# Designing a minibinder for Desulfurivibrio PilZ

The target is the type IV pilus assembly protein PilZ from Desulfurivibrio.

Target sequence: MAAEKERAVKRRNIIFQLPVYDEESGELLGHLVDITASGLRLVSAKPIPAERLFKLRMELPEDYFVPRDLRLKARSRWTRPDVNPELSTTGFTLEEMTGEAEDVVARLVSLHAFND

Starting binder sequence: SEEDEEIVRRRLRRFKRIMREMMPPEVVEEILRMIEENPEMKRRLYEYFRRRDGGYRRLVMRYYVSYIEVAAR

Folding the sequences together gives this model.
């Protein structure tokens, strides 16, 4: 029982803070806070420009996925202040999805729904 | 109003309870201090809870992200 609770806490911490990098610059773009089959939301200290195409590299939880990276093409649609005023939230639509990427996203969606 | 304040108070208690389930006590105390010492953070959190009853774990992590970025400085 304690071990299951500890694993659940680790999953929640890992999944809710998954770092997402701009693959072209290698810089941290933000952290994942929501994901669906068609889109995702990031929070970031620096606002992310809207209406721009990004190649994202998301680090996946090491105990749950192989390979541990997910690469996505996503277009920012809007950026607005987060409930936490030190952050901005940016919404993205996913583009040019492969079947493999769709499967990984579906697993992430399931993990997010479980933990929310 | 009195109803609004009671609703926010209840949701804030649940937010704190969930945060304590997710992370060590010393991290919880630092995040709560960060919120208390930042009137804009506090105000926006109260406004969030006036309208919403849900998404508590995701909300906690938004403050956690801010906390780890400050600690990295």
């Amino acid at each position: 029982m304690a071990a299951e609770k500890e694993r659940a806490v680790k999953r929640r911490n890992i999944i809710f803070q998954l770092p997402v990098y701009d693959e072209e610059s290698g810089e941290l773009l933000g952290h994942l806070v929501d994901i669906t089959a068609s889109g995702l939301r990031l929070v970031s200290a620096k606002p992310i420009p809207a209406e721009r195409l990004f190649k994202l590299r998301m680090e996946l939880p090491e105990d749950y996925f192989v390979p541990r990276d997910l690469r996505l093409k996503a277009r920012s649609r809007w950026t607005r202040p987060d409930v936490n005023p030190e952050l901005s939230t940016t919404g993205f639509t996913l583009e040019e999805m492969t079947g493999e990427a769709e499967d990984v996203v579906a697993r992430l969606v399931s993990l997010h729904a479980f933990n929310d | 109003s009195e109803e609004d304040e009671e609703i926010v108070r209840r949701r804030l208690r649940r937010f704190k309870r969930i945060m304590r389930e997710m992370m060590p006590p010393e991290v919880v105390e630092e995040i709560l201090r960060m919120i208390e010492e930042n009137p804009e953070m506090k105000r926006r959190l109260y406004e969030y809870f006036r309208r919403r009853d849900g998404g508590y774990r995701r909300l906690v992590m938004r403050y956690y992200v801010s906390y780890i970025e400050v600690a990295a400085r």

Every structure and effect described here comes from a prediction model rather than a measurement, and real binding may differ.

## Binder helices 3 and 4

In the binder's helix 4, Arg62 packs against target Val33 and Asp82, forms a salt bridge with Asp82, and has a backbone hydrogen bond to Asn84. Does Arg62Lys tighten or loosen predicted binding? It loosens it greatly, and the model finds no reliable pose. Lysine keeps the charge, so arginine's reach and broad guanidinium group probably matter. The starting design remains the incumbent, the best so far.

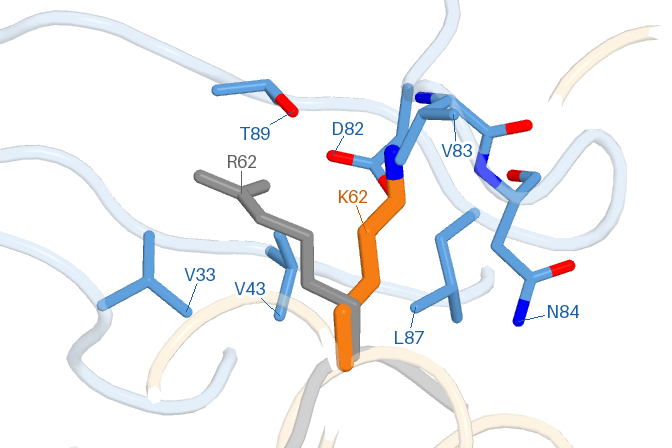
Arg62Lys is overlaid on the earlier pose near target Val33, Asp82 and Asn84, with the old side chain gray, the new one orange and target residues blue. In every panel, a dashed line is a polar contact in that particular model; the text counts only contacts that most of the models share.

Binder Tyr48 rests on target Val83, and binder Met61 on target Asn13, Phe16 and Gln17. What happens to binding with Tyr48Ile and Met61Ile? It is predicted to fall. Ile48 keeps Val83 and Ile61 trades Asn13 for Val33, but the pose shifts and helix 3 loses some packing on target Pro85 and Glu86. The shorter, branched side chains may seat the helices less well, though neither edit is tested alone.

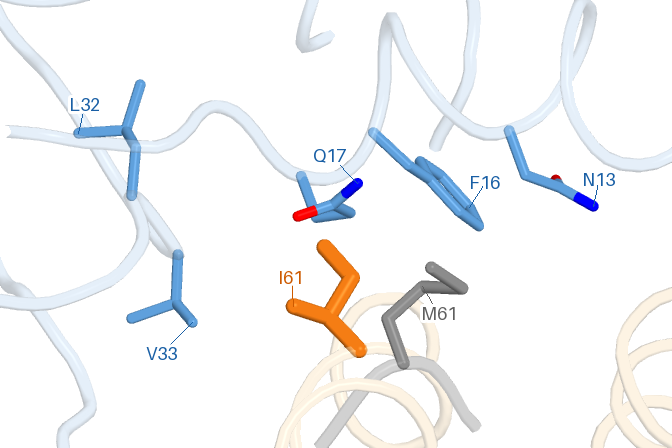
Met61Ile is shown with target Asn13, Phe16, Gln17 and Val33.

Binder Met41 lies against target Pro85 and Glu86, while binder Arg57 only grazes target Arg12, Phe16, Asn115 and Asp116. What consequence do Met41Asn and Arg57Tyr have? Predicted binding becomes much weaker, with no dependable pose. Losing either a greasy contact or a positive charge near Asp116 could be responsible.

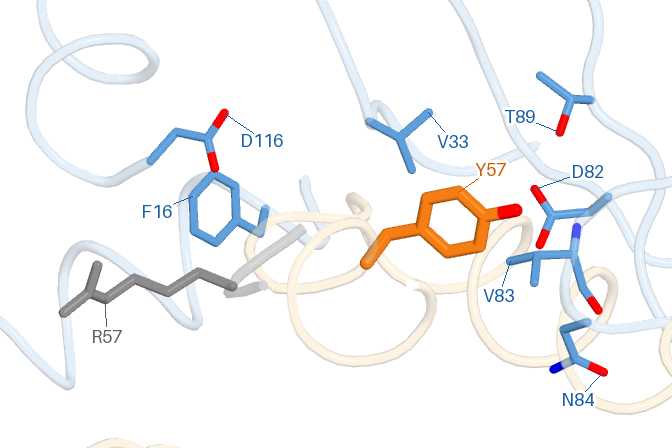
Arg57Tyr is overlaid on the earlier pose, with target Phe16 and Asp116 among the residues drawn.

The next trial combines Arg62Trp, at the salt bridge to target Asp82, with Tyr64Leu, where tyrosine packs on target Gln17. True or false: this variant would outperform the incumbent. False; it is predicted to do far worse and cannot be placed with confidence. Tryptophan cannot form the salt bridge and leucine offers Gln17 less surface, and either loss may count.

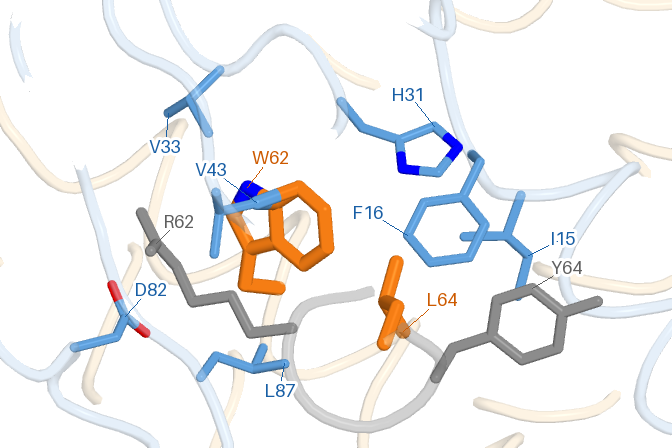
Arg62Trp and Tyr64Leu are shown with target Ile15, Phe16, Val33 and Asp82.

With Arg57Tyr at the light contact near target Asp116, and Tyr64Trp against target Gln17, is binding tightened or loosened? Sharply loosened, by the look of the prediction, and the pose is again uncertain. Both trials containing Tyr57 fare badly, but so do both that replace Tyr64, so the cause stays open.

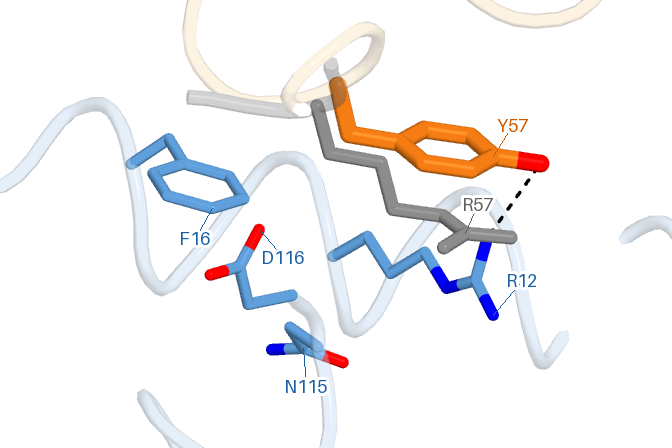
Arg57Tyr is shown with target Arg12, Phe16, Asn115 and Asp116.

Binder Tyr63 leans on target Asn84, next to the bridge from binder Arg62 to target Asp82. What happens with Arg62Pro and Tyr63Arg? Predicted binding drops steeply, and no convincing pose emerges. Besides removing the arginine at 62, proline probably disrupts helix 4, which would obscure any effect of Arg63.

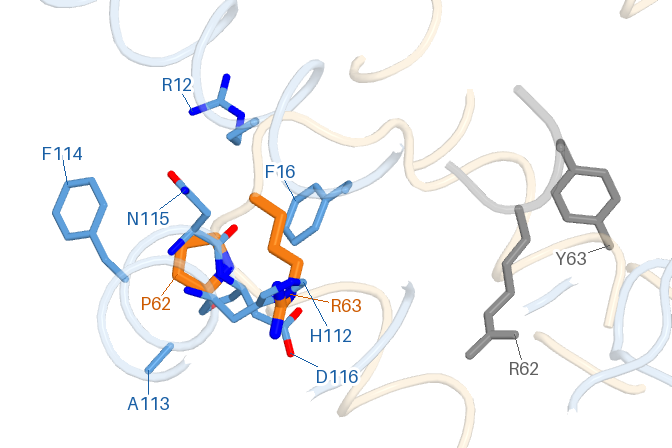
Arg62Pro and Tyr63Arg are overlaid on the earlier pose, with target Arg12, Phe16 and His112 through Asp116 drawn.

## The His31 patch and the Pro85 loop

Binder Glu69 makes only slight contact with target His31 and Ala45. What consequence does Glu69Ile have? Predicted binding becomes stronger. Ile69 packs on target His31, Val43 and Leu87, a largely nonpolar patch that plausibly suits it better than a carboxylate. The pose shifts: binder Val65 gains target Val33 and binder Tyr63 gains target Val83, while binder Met41 and Tyr48 lose their earlier packing and Arg62 nears the like charge of target Arg41. This variant becomes the incumbent.

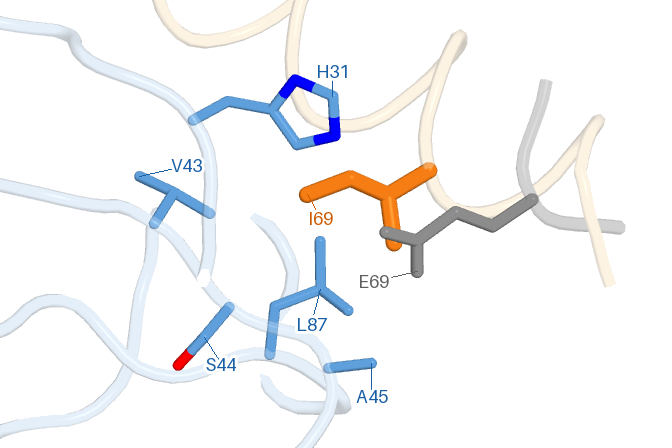
Glu69Ile is shown with target His31, Val43, Ala45 and Leu87.

Binder Val27 has no steady target contact, and binder Asn38 brushes target Asn84 and Pro85. True or false: Val27Leu with Asn38Arg would beat the incumbent. True, according to the prediction, and both are carried forward. Leu27 still lacks a steady contact, and Arg38 only skims Asn84 and Glu86, where its charge may be welcome. Elsewhere, binder Arg57 and Arg58 gain backbone hydrogen bonds to target Asp116. The edited residues' own contacts do little to explain the gain.

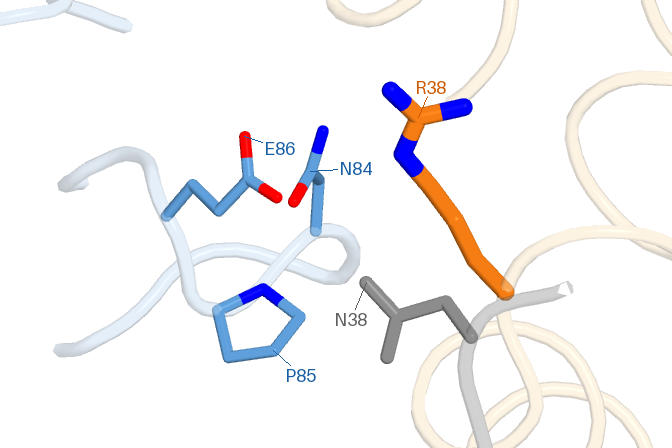
Asn38Arg is shown with target Asn84, Pro85 and Glu86.

Binder Glu40 packs on target Pro85, and Met61 now sits on target Ile15 and Val33. Do Glu40Ala and Met61Leu tighten or loosen binding? They tighten it in the model, and both join the incumbent. Ala40 keeps Pro85, and Leu61 adds Gln17. Binder Pro24 also settles on target Ala8 and Val9, and binder Glu30 forms a salt bridge with target Lys5. Leucine may fit its hydrophobic site better, or removing an acid near target Glu86 may help; the trial cannot separate them.

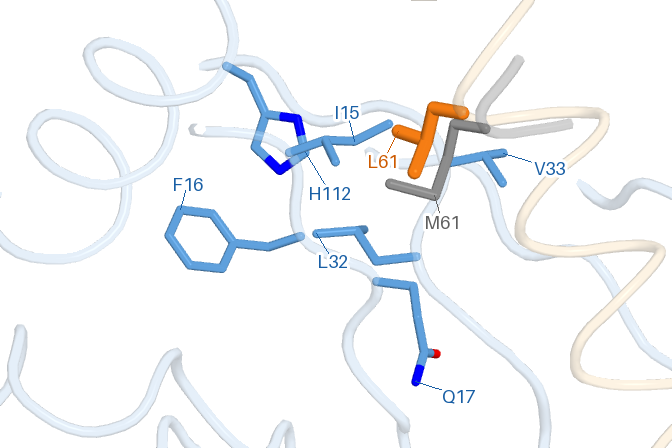
Met61Leu is shown with target Ile15, Phe16, Gln17 and Val33.

Binder Met41 now touches target Asn84. What happens with Met41Val? Predicted binding stays about level, so the incumbent stands. Val41 keeps that contact, although binder Arg57 stops packing on target Asp116. In this pose, a smaller nonpolar side chain seems sufficient at 41.

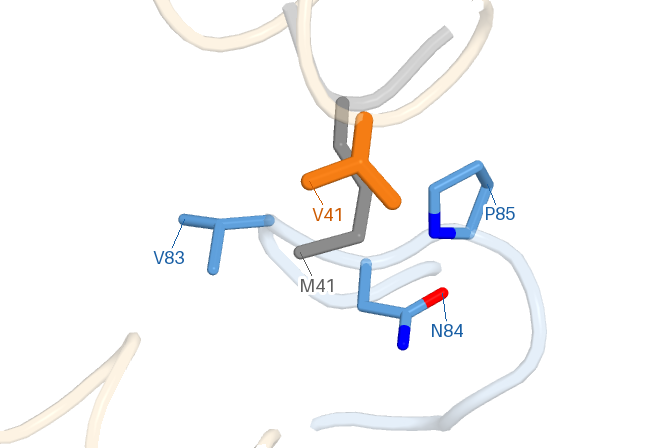
Met41Val is shown with target Val83, Asn84 and Pro85.

## Along the face of helix 4

Binder Leu61 contacts target Ile15, Gln17 and Val33, and binder Val65 contacts target His31, Val33 and Val43. What consequence do Leu61Ile and Val65Phe have? Predicted binding becomes far weaker, leaving no trustworthy pose. Phenylalanine may be too bulky against the target's strands, though Ile61 also appeared in an earlier setback.

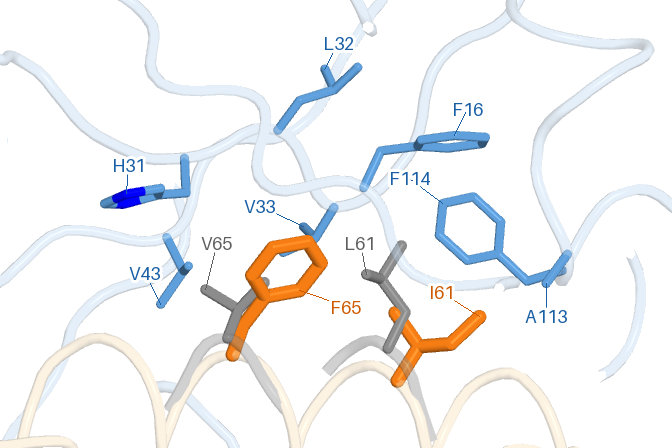
Leu61Ile and Val65Phe are shown with target Phe16, His31, Val33 and Val43.

Binder Tyr67 hardly reaches target Lys5. True or false: Tyr67Phe would outperform the incumbent. False; the two are predicted to roughly tie, and Tyr67 stays. Phe67 makes no steady contact, suggesting the hydroxyl adds little. Binder Pro24 moves from target Ala8 and Val9 to Asn13, and the bridge to Lys5 disappears without evident cost.

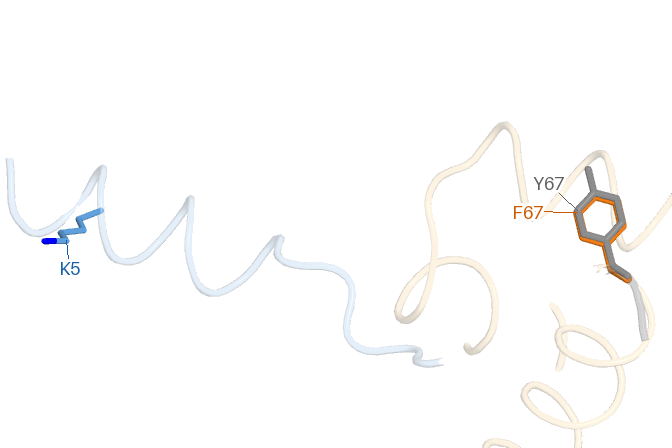
Tyr67Phe is shown with target Lys5.

Binder Val60 grazes target Ile15, and binder Tyr63 packs on target Val83. With Val60His and Tyr63Lys, is binding tightened or loosened? The model has it greatly loosened, with no reliable pose. Both edits put polar groups beside nonpolar target residues, a likely mismatch, though their shares are unknown.

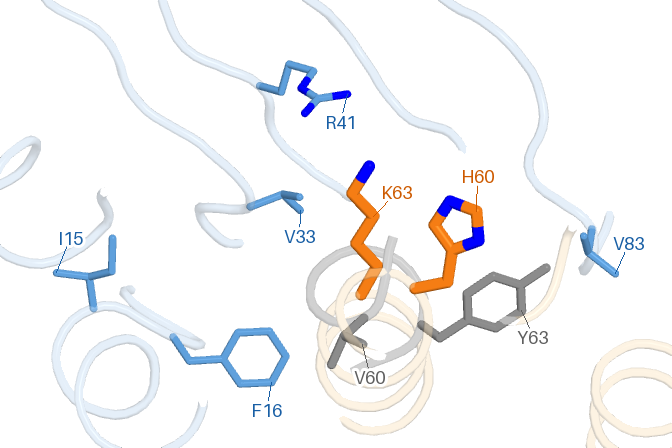
Val60His and Tyr63Lys are shown with target Ile15, Val33 and Val83.

Binder Leu61 rests on target Ile15, Gln17 and Val33, while Arg62 now packs on target Val33 and Val83. What happens with Leu61Glu and Arg62Lys? Predicted binding falls a long way. Glu61 touches target Phe16 and hydrogen-bonds to His112, but leaves its old partners and lies near the like-charged Asp116. Lys62 keeps only Val83, and the backbone hydrogen bonds to Asp116 vanish. Lost hydrophobic packing and charge repulsion probably both contribute.

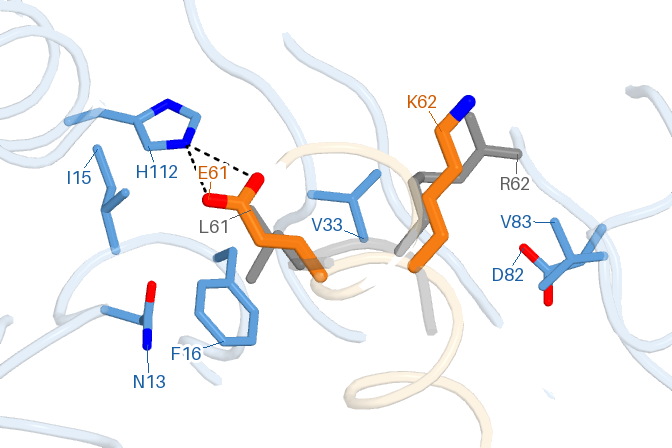
Leu61Glu and Arg62Lys are shown with target Ile15, Phe16, Val33, Val83 and His112.

Binder Ser66 hydrogen-bonds to target Asn84, and binder Ile68 packs on target Gln17. What consequence do Ser66Met and Ile68Val have? Predicted binding becomes much weaker. Both new residues still touch the same partners, but Met66 loses the hydrogen bond, Val68 is smaller, and binder Arg57 no longer packs on target Asp116. The lost bond is a plausible but unproven cause.

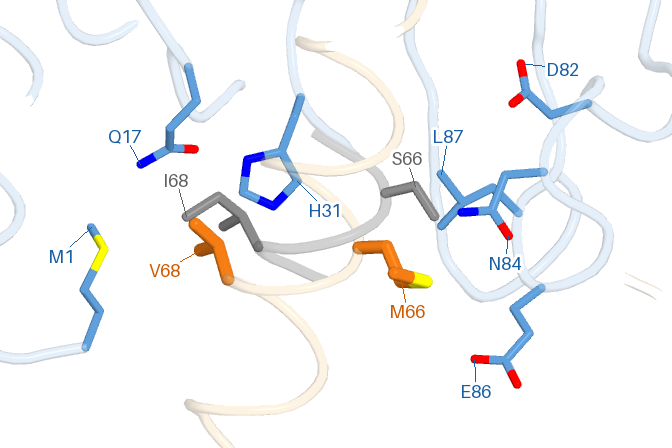
Ser66Met and Ile68Val are shown with target Gln17, Asn84 and Leu87.

## The Lys5 helix and the central strands

Binder Glu26 sits at the fringe of target Lys5. True or false: Glu26Leu would beat the incumbent. False; a near tie is predicted, and the edit is not kept. Leu26 has no steady contact, and binder Pro24 loses target Ala8. Position 26 seems too peripheral for its charge to matter much.

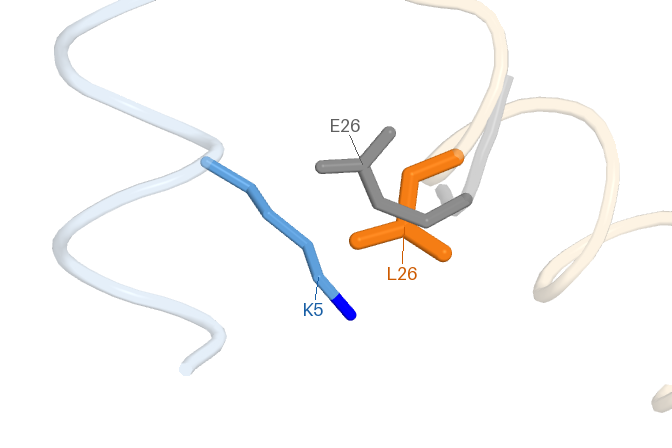
Glu26Leu is shown with target Lys5.

Binder Arg62 packs on target Val33 and Val83, close to positively charged target Arg41. Does Arg62Asp tighten or loosen binding? It loosens it severely in the prediction. Asp62 keeps only Val83, the pose shifts, and contacts with target Ile15, Ala8 and Lys5 are lost. Binder Arg58 now approaches Arg41 instead. As with lysine, the replacement seems unable to match arginine's fit, and an acid may also be unwelcome near target Asp82.

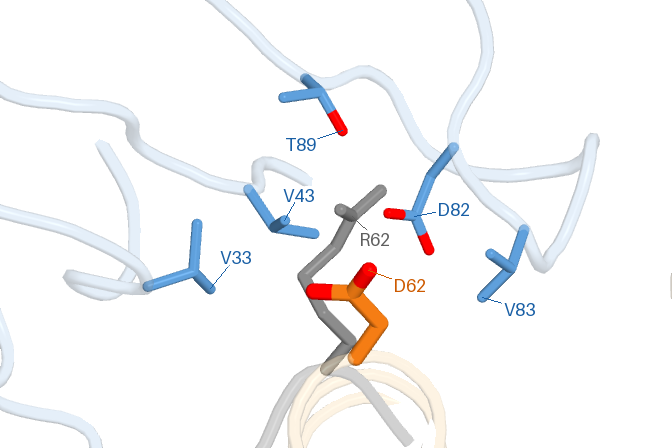
Arg62Asp is shown with target Val33, Asp82 and Val83.

In a binder loop, Met23 brushes target Val9, Arg12 and Asn13, and Pro24 packs on target Ala8 and Val9. What happens with Met23Arg and Pro24Tyr? Predicted binding goes down. Arg23 just reaches target Ile15, and Tyr24 finds no steady partner. The Lys5 bridge goes, and binder Arg58 trades target Asp116 for Phe114. Since Pro24's packing is lost harmlessly in other trials, a change in loop shape may be the better explanation.

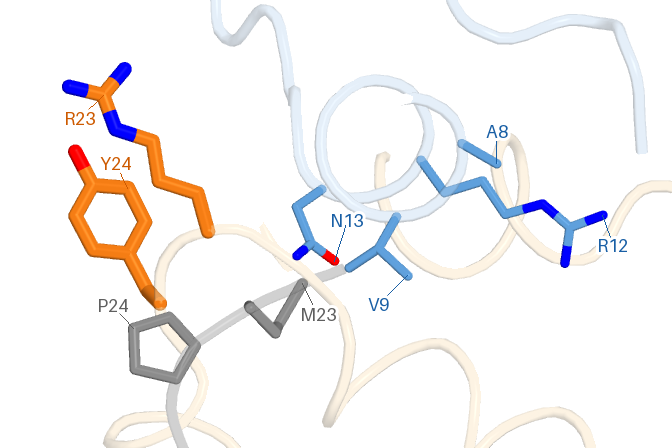
Met23Arg and Pro24Tyr are shown with target Ala8, Val9, Arg12 and Asn13.

Binder Glu30 forms a salt bridge with target Lys5, and binder Arg38 now forms one with target Glu86. What consequence do Glu30Arg and Arg38Ser have? Essentially none is predicted, and the incumbent stays. Neither new residue holds a steady contact, and Pro24 loses its packing, but binder Met22 gains backbone hydrogen bonds with target Ile14 and Ile15. These may compensate, or the outlying bridges may simply be worth little.

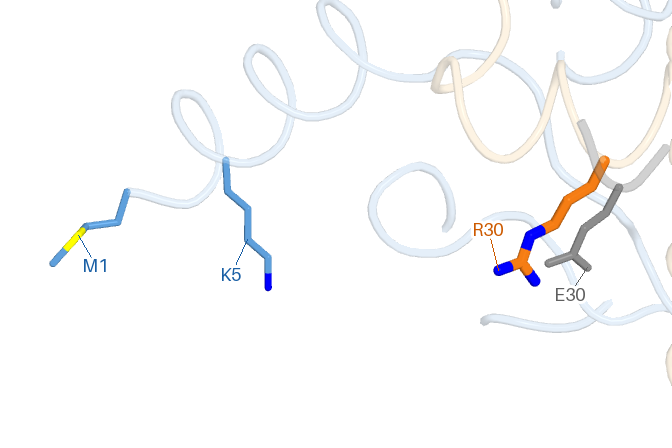
Glu30Arg is shown with target Met1 and Lys5.

## What the target asks of a binder

The best design carries Val27Leu, Asn38Arg, Glu40Ala, Met61Leu and Glu69Ile. It is predicted to bind far better than the start, with a confidently modelled interface.

Final binder sequence: SEEDEEIVRRRLRRFKRIMREMMPPELVEEILRMIEERPAMKRRLYEYFRRRDGGYRRLVLRYYVSYIIVAAR

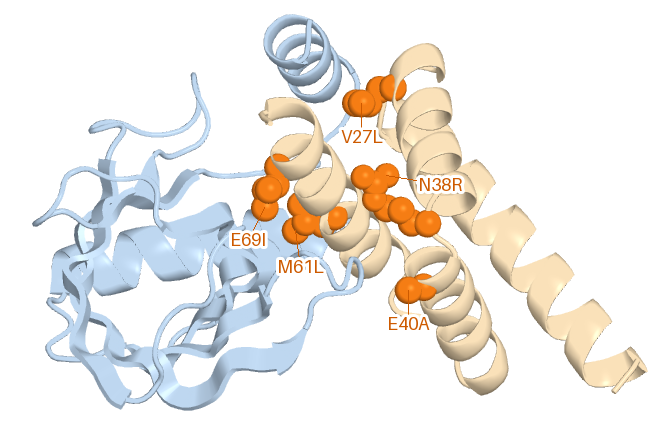
The whole final complex is shown with the target pale blue, the binder pale orange and side chains that differ from the start as orange spheres.

The predictions favor an interface carried by binder helix 4, with medium-sized hydrophobic side chains against the target: Leu61 on Ile15 and Val33, Val65 on His31, Val33 and Val43, and Ile69 on His31, Val43 and Leu87. Of the adopted edits, only Glu69Ile shows its benefit alone. They also favor arginine at 62, where even lysine does much worse.

Evidence from paired edits supports keeping binder Tyr63 on target Val83, Tyr64 and Ile68 on target Gln17, Ser66 bonded to target Asn84, Arg57 near target Asp116, and the Met23–Pro24 loop. Binder positions 26, 30, 38, 41 and 67 look more forgiving in the final pose.

The predictions argue against replacing Arg62 and, less directly, against charge at 61 or 63, isoleucine at 61, a bulky ring at 65, and proline within helix 4.